# An antibody Fv against a hydrogenase maturation protease

The binder covers a long helix near the C-terminus of the target, a hydrogenase maturation protease from Alphaproteobacteria, along with a neighbouring helix end, loop and strand. All structures and binding effects here are inferred by computation, not observed.

Target: MLLIGYGNPGRGDDGLGPAFSETMAAKGLPSWEIDTDYQLVAEHAFDVSQHDLVVFADAEIGASVPYSFREIKPGAQEVLGSHSLVPETVLALCQTLYGAEPRAYVLGISGKDFGEVKEGLSAEAQANLAEAEGFFLDWAGKLSACTA

Starting design: VH: EVKLHQSGAELVNPGASVKISCKAPGYPYTFNDIEWVKQRPGHGLEWIGEIDINDGETNYNEKFKDKATFTADTSSNTAYMQLSSLTSDDSAVYYCAKSAIRYWGQGTTVTVSS VL: DIELTQSPSSMYASLGERVTITCKASQDINGYLNWFQQKPGKSPKTLIYHADYLKDGVPSRFSGSGSGQDYSLIISSLEFEDMGIYYCLQTFQYPWTFGGGTKLELK

In silico complex, binder last:
């Protein structure tokens, strides 16, 4: 299973994805490969193709406090700028280039302070991150319990 | 803070059934599990099982599968546990809990008259 | 089923004392262990989840540690409000199971 946390730690709450994946990496979760990146790129499609299940974790503006969690399918190719991809596009590339169809989820962690060039999460974002971490640990644990 | 609200205390006759409710705040995500826990004086805590309010999927502790039945109402984000064929051994405080038992309801005391 | 053995079953301690409560699992549970505090007549309150995550709003004098089969809850400096019963819970494998509890009382 693969976890990719992405975002810019130098832009306030846009650091939520990296903060999440770094915490999960420090936990040492068995059966999970954990990557931290600034953004999604086409090269991620190969890494995704090597796993049966993938979770994409990033910051999400405001709508779903404390976080949202949804299954996604390969979708319309939306490119955020000339070099950023959305998870659905990475999955589409994964299928097209490598013939793989992993199960995929997006964990969107609610934040609000994205516009400042500063390191560190707002107090609200730290609370939302803690809730998302608890959820993911519970959910990942239930995956193991079901296969046992 | 997540707040879970349970229905009030029940005094019931042996052999009857009782239905306990647990209302959770609405939360928009794929998995919405409610756990059920039994506490008898002097017997500690026992996990009864769980239900996902969103799709009705259940997992029961084998010990309780003939005693407890879980249902849910997605529109009100409410889980229910029905206890059947009540005996004095069923007299306990019953809790609902959320997020792998990180948040607890206030408890519902069930007393089975002797 | 996974059995959790808590030690001690009860204890007395003084204000300001460092308190350690242990929970031993019958098999490796890979850190899927929670700690709860219950005061008389109240619902349990979660202190620690996944071995060492302090739940938001819980005082920093509480901490958790451990891996594999052996886990500990630590209170660095006991306060009057910390009296009650402490439970561990494993969430590694169905059915989920609780420890027998540890009653903590002031001297």
């Amino acid at each position: 299973m693969l976890l990719i946390g992405y975002g810019n730690p130098g832009r306030g709450d846009d650091g939520l994805g990296p903060a999440f994946s770094e915490t999960m990496a420090a936990k040492g979760l068995p059966s999970w490969e954990i990557d931290t990146d600034y953004q999604l790129v086409a090269e991620h499609a190969f890494d995704v193709s090597q796993h049966d299940l993938v979770v994409f974790a990033d910051a999400e503006i405001g709508a779903s406090v404390p976080y949202s969690f949804r299954e996604i399918k390969p979708g319309a190719q939306e490119v955020l700028g000339s070099h950023s991809l959305v998870p659905e596009t990475v999955l589409a590339l994964c299928q097209t280039l490598y013939g793989a169809e992993p199960r995929a989820y997006v964990l969107g962690i609610s934040g609000k302070d994205f516009g400042e060039v500063k390191e560190g999460l707002s107090a609200e974002a730290q609370a939302n991150l803690a809730e998302a971490e608890g959820f993911f640990l519970d959910w990942a644990g239930k995956l193991s319990a079901c296969t046992a | 803070e997540v707040k879970l609200h349970q229905s009030g205390a029940e005094l019931v006759n042996p052999g009857a059934s009782v239905k306990i409710s647990c209302k959770a705040p609405g939360y928009p995500y794929t998995f919405n599990d409610i756990e059920w826990v039994k506490q008898r004086p002097g017997h500690g805590l026992e996990w009864i099982g769980e239900i996902d309010i969103n799709d009705g999927e259940t997992n029961y502790n084998e010990k309780f599968k003939d005693k407890a039945t879980f249902t849910a109402d997605t529109s009100s984000n409410t889980a229910y546990m029905q206890l059947s064929s009540l005996t004095s051994d069923d007299s306990a405080v019953y809790y609902c809990a959320k997020s792998a038992i990180r948040y607890w309801g206030q408890g519902t005391t069930v007393t089975v008259s002797s | 089923d996974i059995e959790l053995t808590q030690s001690p079953s009860s204890m007395y301690a003084s204000l300001g004392e460092r308190v350690t409560i242990t929970c031993k699992a019958s098999q490796d549970i890979n850190g899927y262990l929670n700690w709860f505090q219950q005061k008389p007549g109240k619902s349990p309150k979660t202190l620690i989840y996944h071995a060492d995550y302090l739940k938001d709003g819980v005082p920093s004098r509480f901490s958790g540690s451990g891996s594999g089969q052996d886990y500990s809850l630590i209170i660095s400096s006991l306060e009057f409000e910390d009296m009650g019963i402490y439970y561990c819970l494993q969430t590694f494998q169905y059915p989920w199971t609780f420890g027998g509890g540890t009653k903590l009382e002031l001297k």

Numbering runs sequentially along each chain, without an antibody numbering scheme. Each mutant is built on, and compared with, the best design so far, called the incumbent.

## Around target K27, F69 and D138

Q: Light-chain Y49 hydrogen-bonds to the backbone of target A130 and rests on G134, while light-chain Y53 lies against target K27, E133 and L137. Does predicted binding get worse or better with Y49I/Y53H?

A: Most likely neither, so the incumbent stays. I49 only grazes the helix, and H53 keeps target E133 and L137 but leaves K27. The lost hydrogen bond appears dispensable.

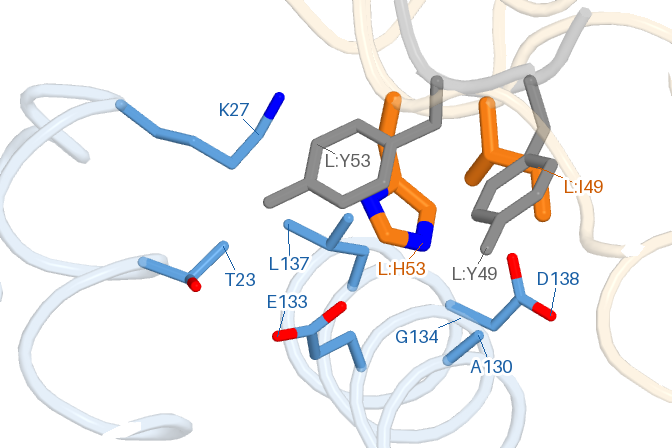
Light-chain Y49I/Y53H near target K27, A130, E133, G134 and L137, with old side chains gray, new ones orange and target residues blue. Dashes in these pictures mark polar contacts in a single prediction; a bond that most other predictions lack is treated as absent in the text.

Q: Heavy-chain T30 hydrogen-bonds to the backbone of target F69, and heavy-chain E50 forms a salt bridge with target K142. Would T30V/E50D be a stronger or a weaker candidate for binding?

A: Stronger, the prediction suggests, and it becomes the incumbent. V30 trades the hydrogen bonds for packing against target F69 and R70, while the shorter D50 keeps the salt bridge. Heavy-chain F31 shifts from target F69 to K142. A nonpolar side chain may suit the strand, but either substitution could be responsible.

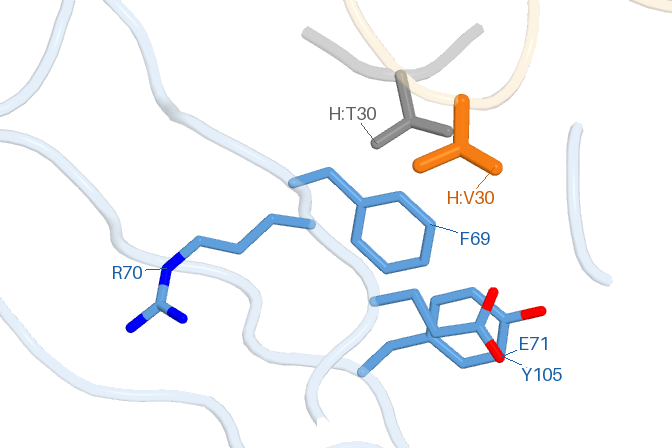
Heavy-chain T30V beside target F69 and R70.

Q: Light-chain H50 hydrogen-bonds to target K27 and touches L137, and light-chain Y94 rests on target A145. Would H50L/Y94S be expected to tighten or loosen the grip?

A: Loosen it, so the incumbent stays. The mutant cannot be placed reliably on the target. Leucine has no side-chain hydrogen bonding and serine offers little packing surface, either of which might matter.

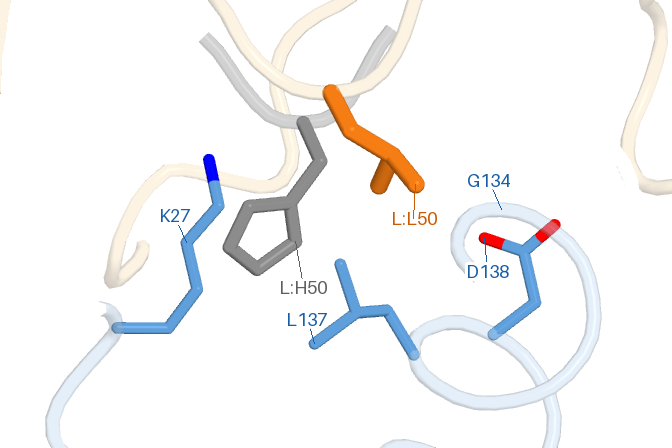
Light-chain H50L near target K27 and L137.

Q: Heavy-chain Y27 has no lasting contact with the target, and heavy-chain A100 sits against target D138. Does Y27L/A100S gain or lose predicted affinity?

A: It gains affinity and takes over as incumbent. L27 makes no lasting contact either, and S100 still sits against target D138. A small hydroxyl could suit that carboxylate, but the contacts do not explain the gain.

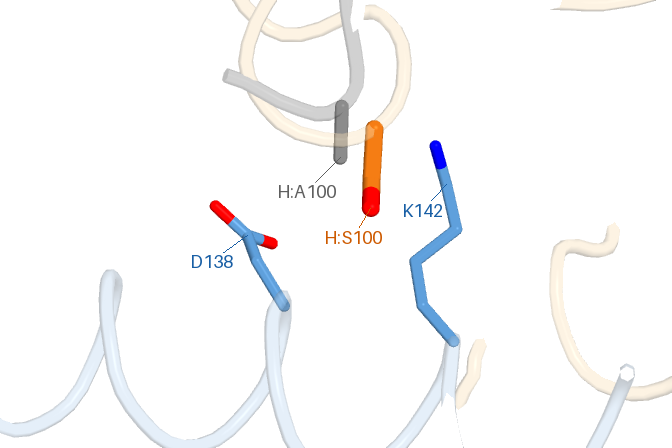
Heavy-chain A100S near target D138 and K142.

## Light-chain rings and heavy-chain charges

Q: Light-chain Y53 covers target K27, E133 and L137 and now hydrogen-bonds to E133. Light-chain Y94 lies on target A145 and C146. Does Y53D/Y94I compromise binding?

A: Yes, predicted binding is severely compromised, and the mutant is dropped. No dependable binding position emerges. Both rings are gone, and aspartate would bring a negative charge close to target E133, which may add repulsion to lost packing.

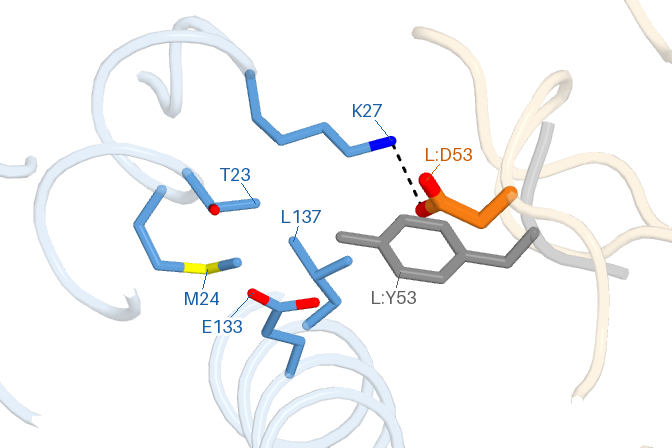
Light-chain Y53D near target K27, E133 and L137.

Q: The same light-chain tyrosines sit on those same target patches. Does predicted binding get worse or better with Y53A/Y94M?

A: Worse, most likely, so both tyrosines stay. A53 only brushes target K27, M94 finds no stable contact, and the binder shifts. Heavy-chain F31 loses target F135 and D138, and heavy-chain D50 loses K142, although heavy-chain Y103 gains a hydrogen bond to target E131. One or both rings probably help seat the whole Fv.

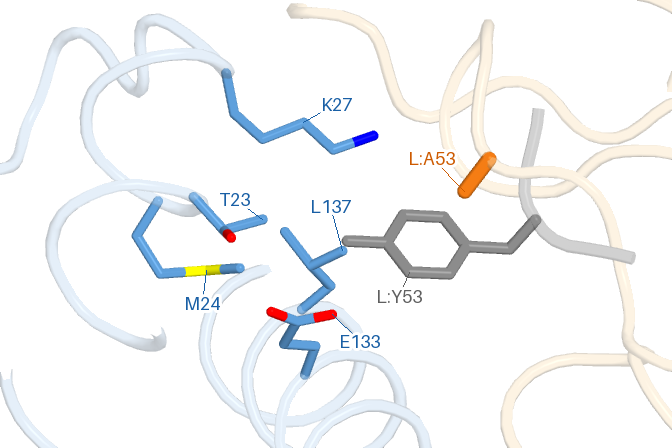
Light-chain Y53A near target K27, E133 and L137.

Q: Heavy-chain D33 and D50 form salt bridges with target K142. Heavy-chain S100 touches target D138, and heavy-chain R102 pairs with D138 while resting on G134. Would D33Q/D50E/S100E/R102N be a stronger or a weaker candidate?

A: Much weaker, by the prediction, and it is set aside. Its placement on the target is uncertain. D33Q and R102N remove complementary charges, and S100E puts an acid beside target D138. These are likelier causes than D50E, which restores the starting residue, though none is tested alone.

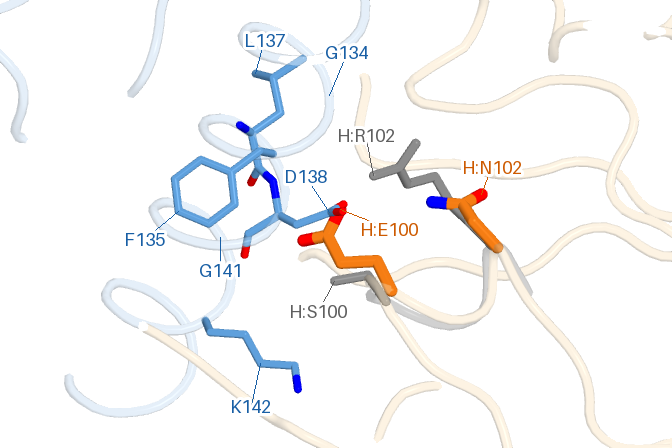
Heavy-chain S100E/R102N near target G134, D138 and K142, with the mutant laid onto the earlier design's pose.

Q: Light-chain N30 hydrogen-bonds to the backbone of target G28 and touches P30, while light-chain Y32 lies against target L29 and G141. Would N30Q/Y32L be expected to tighten or loosen the grip?

A: Loosen it greatly, and the incumbent stays. The modelling finds no convincing arrangement. A flat ring can lie close to a helix at a glycine, and branched leucine may fit less well, though the longer Q30 could also contribute.

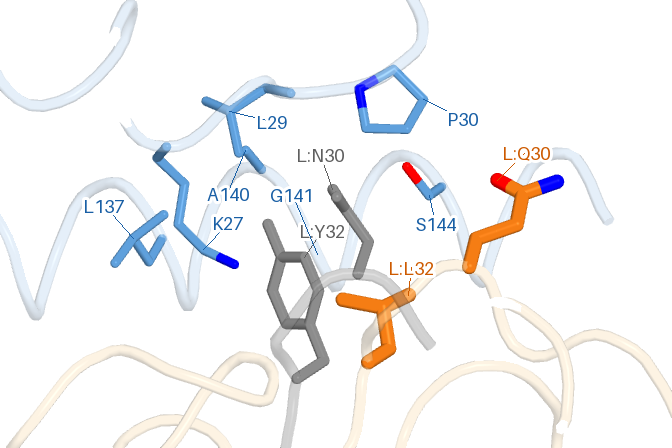
Light-chain N30Q/Y32L near target L29, P30 and G141.

## The rim of the interface

Q: Heavy-chain V30 touches target F69, and light-chain Q93 just reaches target A148. Does heavy-chain V30R with light-chain Q93Y gain or lose predicted affinity?

A: Neither; affinity is about conserved, and neither substitution is kept. R30 lies along target F69 and R70, and Y93 meets A148. Light-chain Y32 moves from target L29 to L137. Extra contact at these edges seems to bring little.

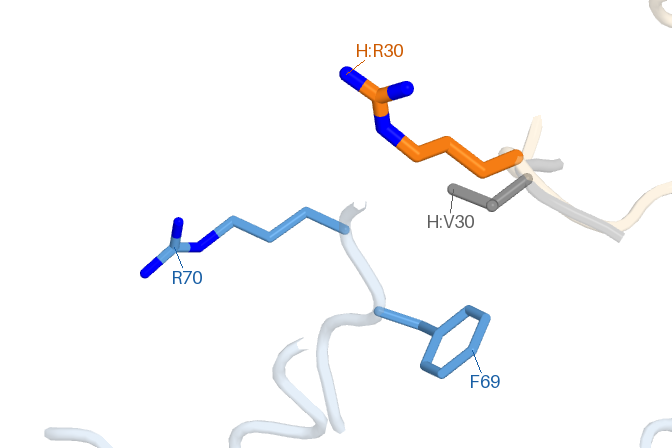
Heavy-chain V30R beside target F69 and R70.

Q: Heavy-chain Y29 now has no lasting target contact. Light-chain N30 engages target G28 and P30, light-chain Y32 covers target L29 and G141, and light-chain Y53 covers target K27, E133 and L137. Does heavy-chain Y29G with light-chain N30S/Y32F/Y53F compromise binding?

A: It doesn't; it strengthens predicted binding, and all these substitutions carry forward. G29 grazes target F69, S30 keeps P30, and F32 keeps L29 and G141. F53 gives up target E133 and covers T23, K27 and L137. The rings may matter more than their hydroxyls, although no substitution is isolated.

The gain comes despite less favorable charge contacts in the heavy chain. Its D50 and R102 lose their salt bridges, and its D33 and E35 approach the like-charged target D138, while its S100 gains a backbone hydrogen bond to D138.

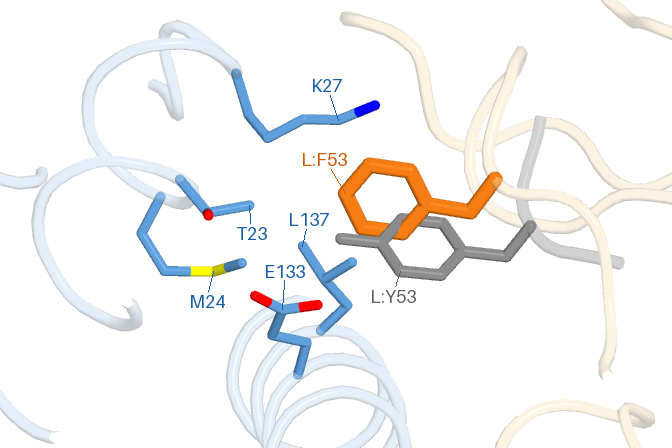
Light-chain Y53F near target T23, K27, E133 and L137.

Q: Light-chain K55 makes no consistent target contact, and light-chain Q93 skims target A145 and A148. Does predicted binding get worse or better with K55M/Q93K?

A: Better, most likely, making this the incumbent. M55 has no consistent contact either, and K93 only skims target A145. However, heavy-chain D50 and R102 regain their salt bridges to target K142 and D138, and the like-charge contacts disappear, as does heavy-chain S100's backbone hydrogen bond. The benefit may therefore be indirect.

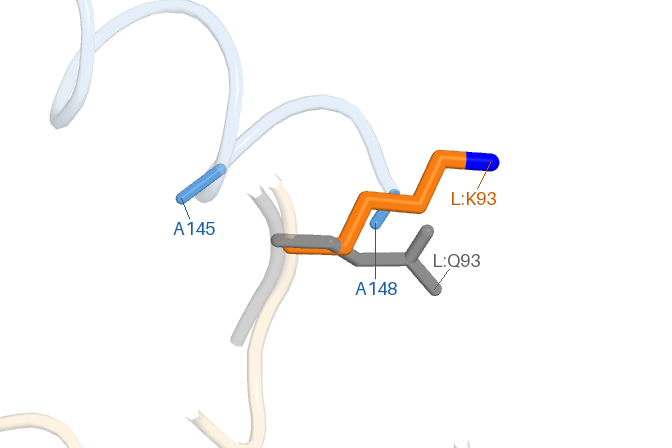
Light-chain Q93K near target A145 and A148.

## The long helix and its flanks

Q: Heavy-chain F31 nestles among target F135, D138, W139 and K142, and heavy-chain S100 hydrogen-bonds to target D138. Would F31V/S100R be a stronger or a weaker candidate?

A: Far weaker in the prediction, so it is discarded. V31 retains only target F135 and W139, while R100 lies over D138 and G141 without forming a salt bridge. Target K142 loses heavy-chain E35 and light-chain W96. The smaller valine and the bulkier arginine may both disturb the fit.

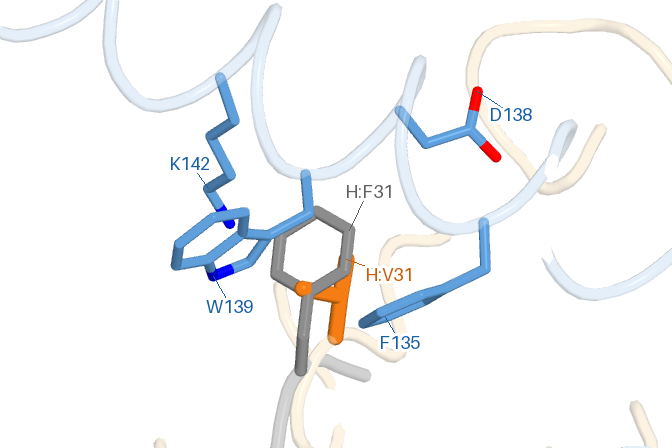
Heavy-chain F31V near target F135, D138, W139 and K142.

Q: Heavy-chain S99 lightly touches target D138, to which heavy-chain S100 hydrogen-bonds. Would S99N/S100R be expected to tighten or loosen the grip?

A: Loosen it sharply, leaving the incumbent in place. New hydrogen bonds join N99 to target D138, R100 to the backbone of target L137, and light-chain Y94 to target K142. Yet K142 again loses heavy-chain E35 and light-chain W96, and heavy-chain F31 leaves target W139. Both S100R mutants share that disruption at K142, suggesting that arginine is too large here.

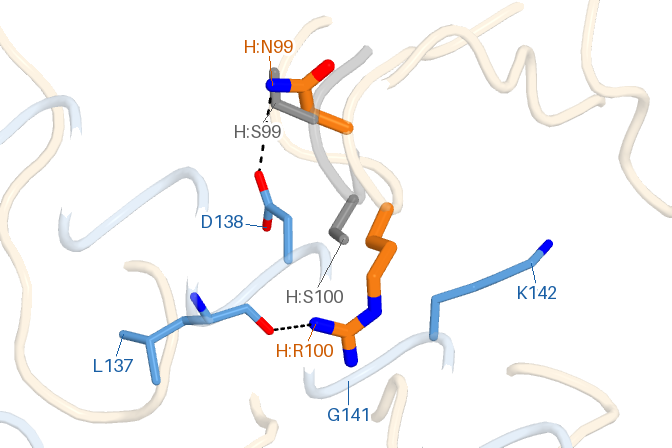
Heavy-chain S99N/S100R near target L137, D138, G141 and K142.

Q: Heavy-chain V30 rests on target F69, and light-chain S30 on target P30. Does heavy-chain V30Y with light-chain S30R gain or lose predicted affinity?

A: It loses a great deal and is not kept. Both new residues retain those partners, while light-chain F32 loses target L29 and heavy-chain D33 gains packing on target K142. These modest changes do not account for so large a drop.

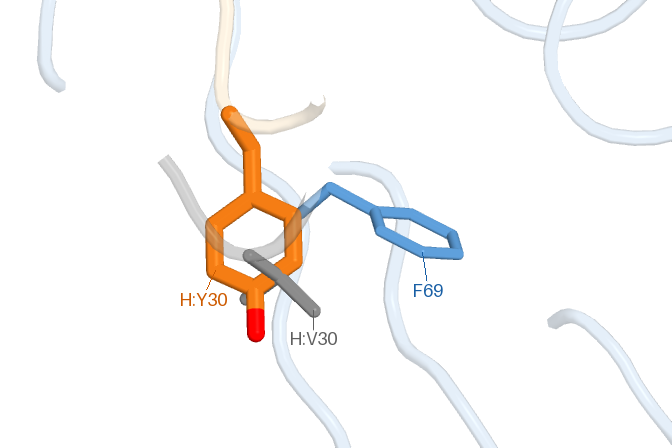
Heavy-chain V30Y beside target F69, with the old binder laid onto the new pose.

Q: Light-chain F32 covers target L29 and G141, and light-chain F92 brushes target P30, G141, S144 and A145. Does F32Y/F92Y compromise binding?

A: Yes, predicted binding is compromised, so the phenylalanines stay. Y32 keeps the same partners, while Y92 brushes target S144, A145 and A148. Neither added hydroxyl gains a hydrogen bond to the target, so they may be shielded from water without compensation.

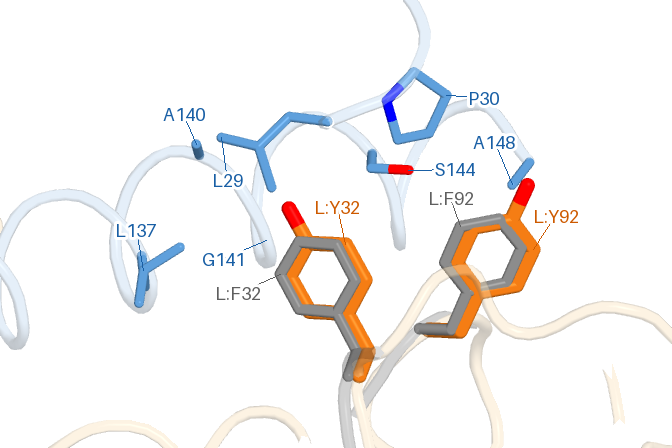
Light-chain F32Y/F92Y near target L29, P30, G141 and S144.

Q: Heavy-chain N59 grazes target C146, and heavy-chain Y103 grazes target E131. Does predicted binding get worse or better with N59S/Y103V?

A: Most likely neither, and the incumbent stands. S59 still grazes target C146, and V103 has no lasting contact. Both positions appear peripheral.

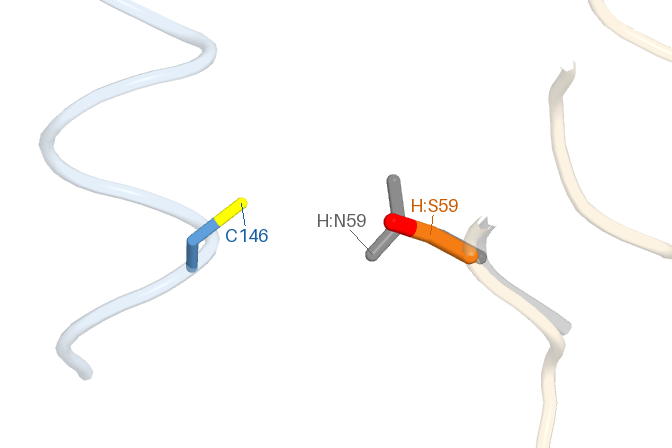
Heavy-chain N59S beside target C146.

## The whole interface

The best design is the incumbent established by light-chain K55M/Q93K. It carries heavy-chain Y27L/Y29G/T30V/E50D/A100S and light-chain N30S/Y32F/Y53F/K55M/Q93K. It is predicted to bind far better than the start, and its interface is modelled with confidence.

Final design: VH: EVKLHQSGAELVNPGASVKISCKAPGLPGVFNDIEWVKQRPGHGLEWIGDIDINDGETNYNEKFKDKATFTADTSSNTAYMQLSSLTSDDSAVYYCAKSSIRYWGQGTTVTVSS VL: DIELTQSPSSMYASLGERVTITCKASQDISGFLNWFQQKPGKSPKTLIYHADFLMDGVPSRFSGSGSGQDYSLIISSLEFEDMGIYYCLQTFKYPWTFGGGTKLELK

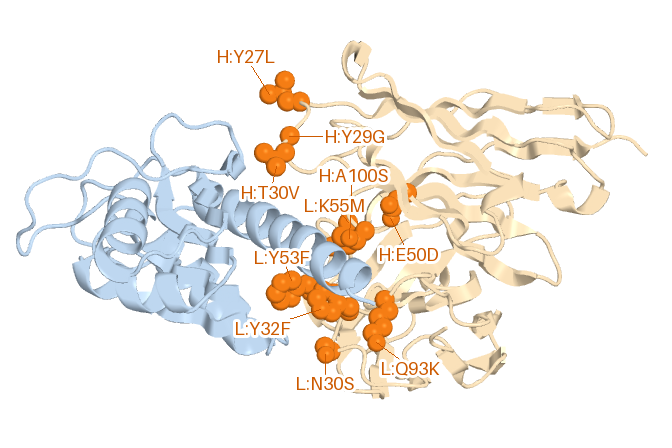
The final complex, with the target pale blue, the binder pale orange and side chains that differ from the start as orange spheres.

Because substitutions come in groups, each position's role remains an inference. The predictions favor matched charges along the target helix. Target K142 takes acids at heavy-chain 33, 35 and 50, with light-chain W96 packed against it. Target D138 takes heavy-chain R102 and a small residue, preferably serine, at heavy-chain 100. Target K27 takes hydrogen bonds from light-chain H50 and a salt bridge from light-chain D52.

Around these, the predictions favor rings: heavy-chain F31 by target F135 and W139, light-chain F32 on target L29 and G141, light-chain F53 on target T23, K27 and L137, and light-chain Y94 on target A145 and C146. Heavy-chain V30 suits target F69, while light-chain 49 and heavy-chain 59 and 103 seem tolerant.

They disfavor replacing those rings with non-aromatic side chains, removing the paired charges, placing a long charged residue at heavy-chain 100, adding hydroxyls at light-chain 32 and 92 together, and enlarging position 30 in both chains at once.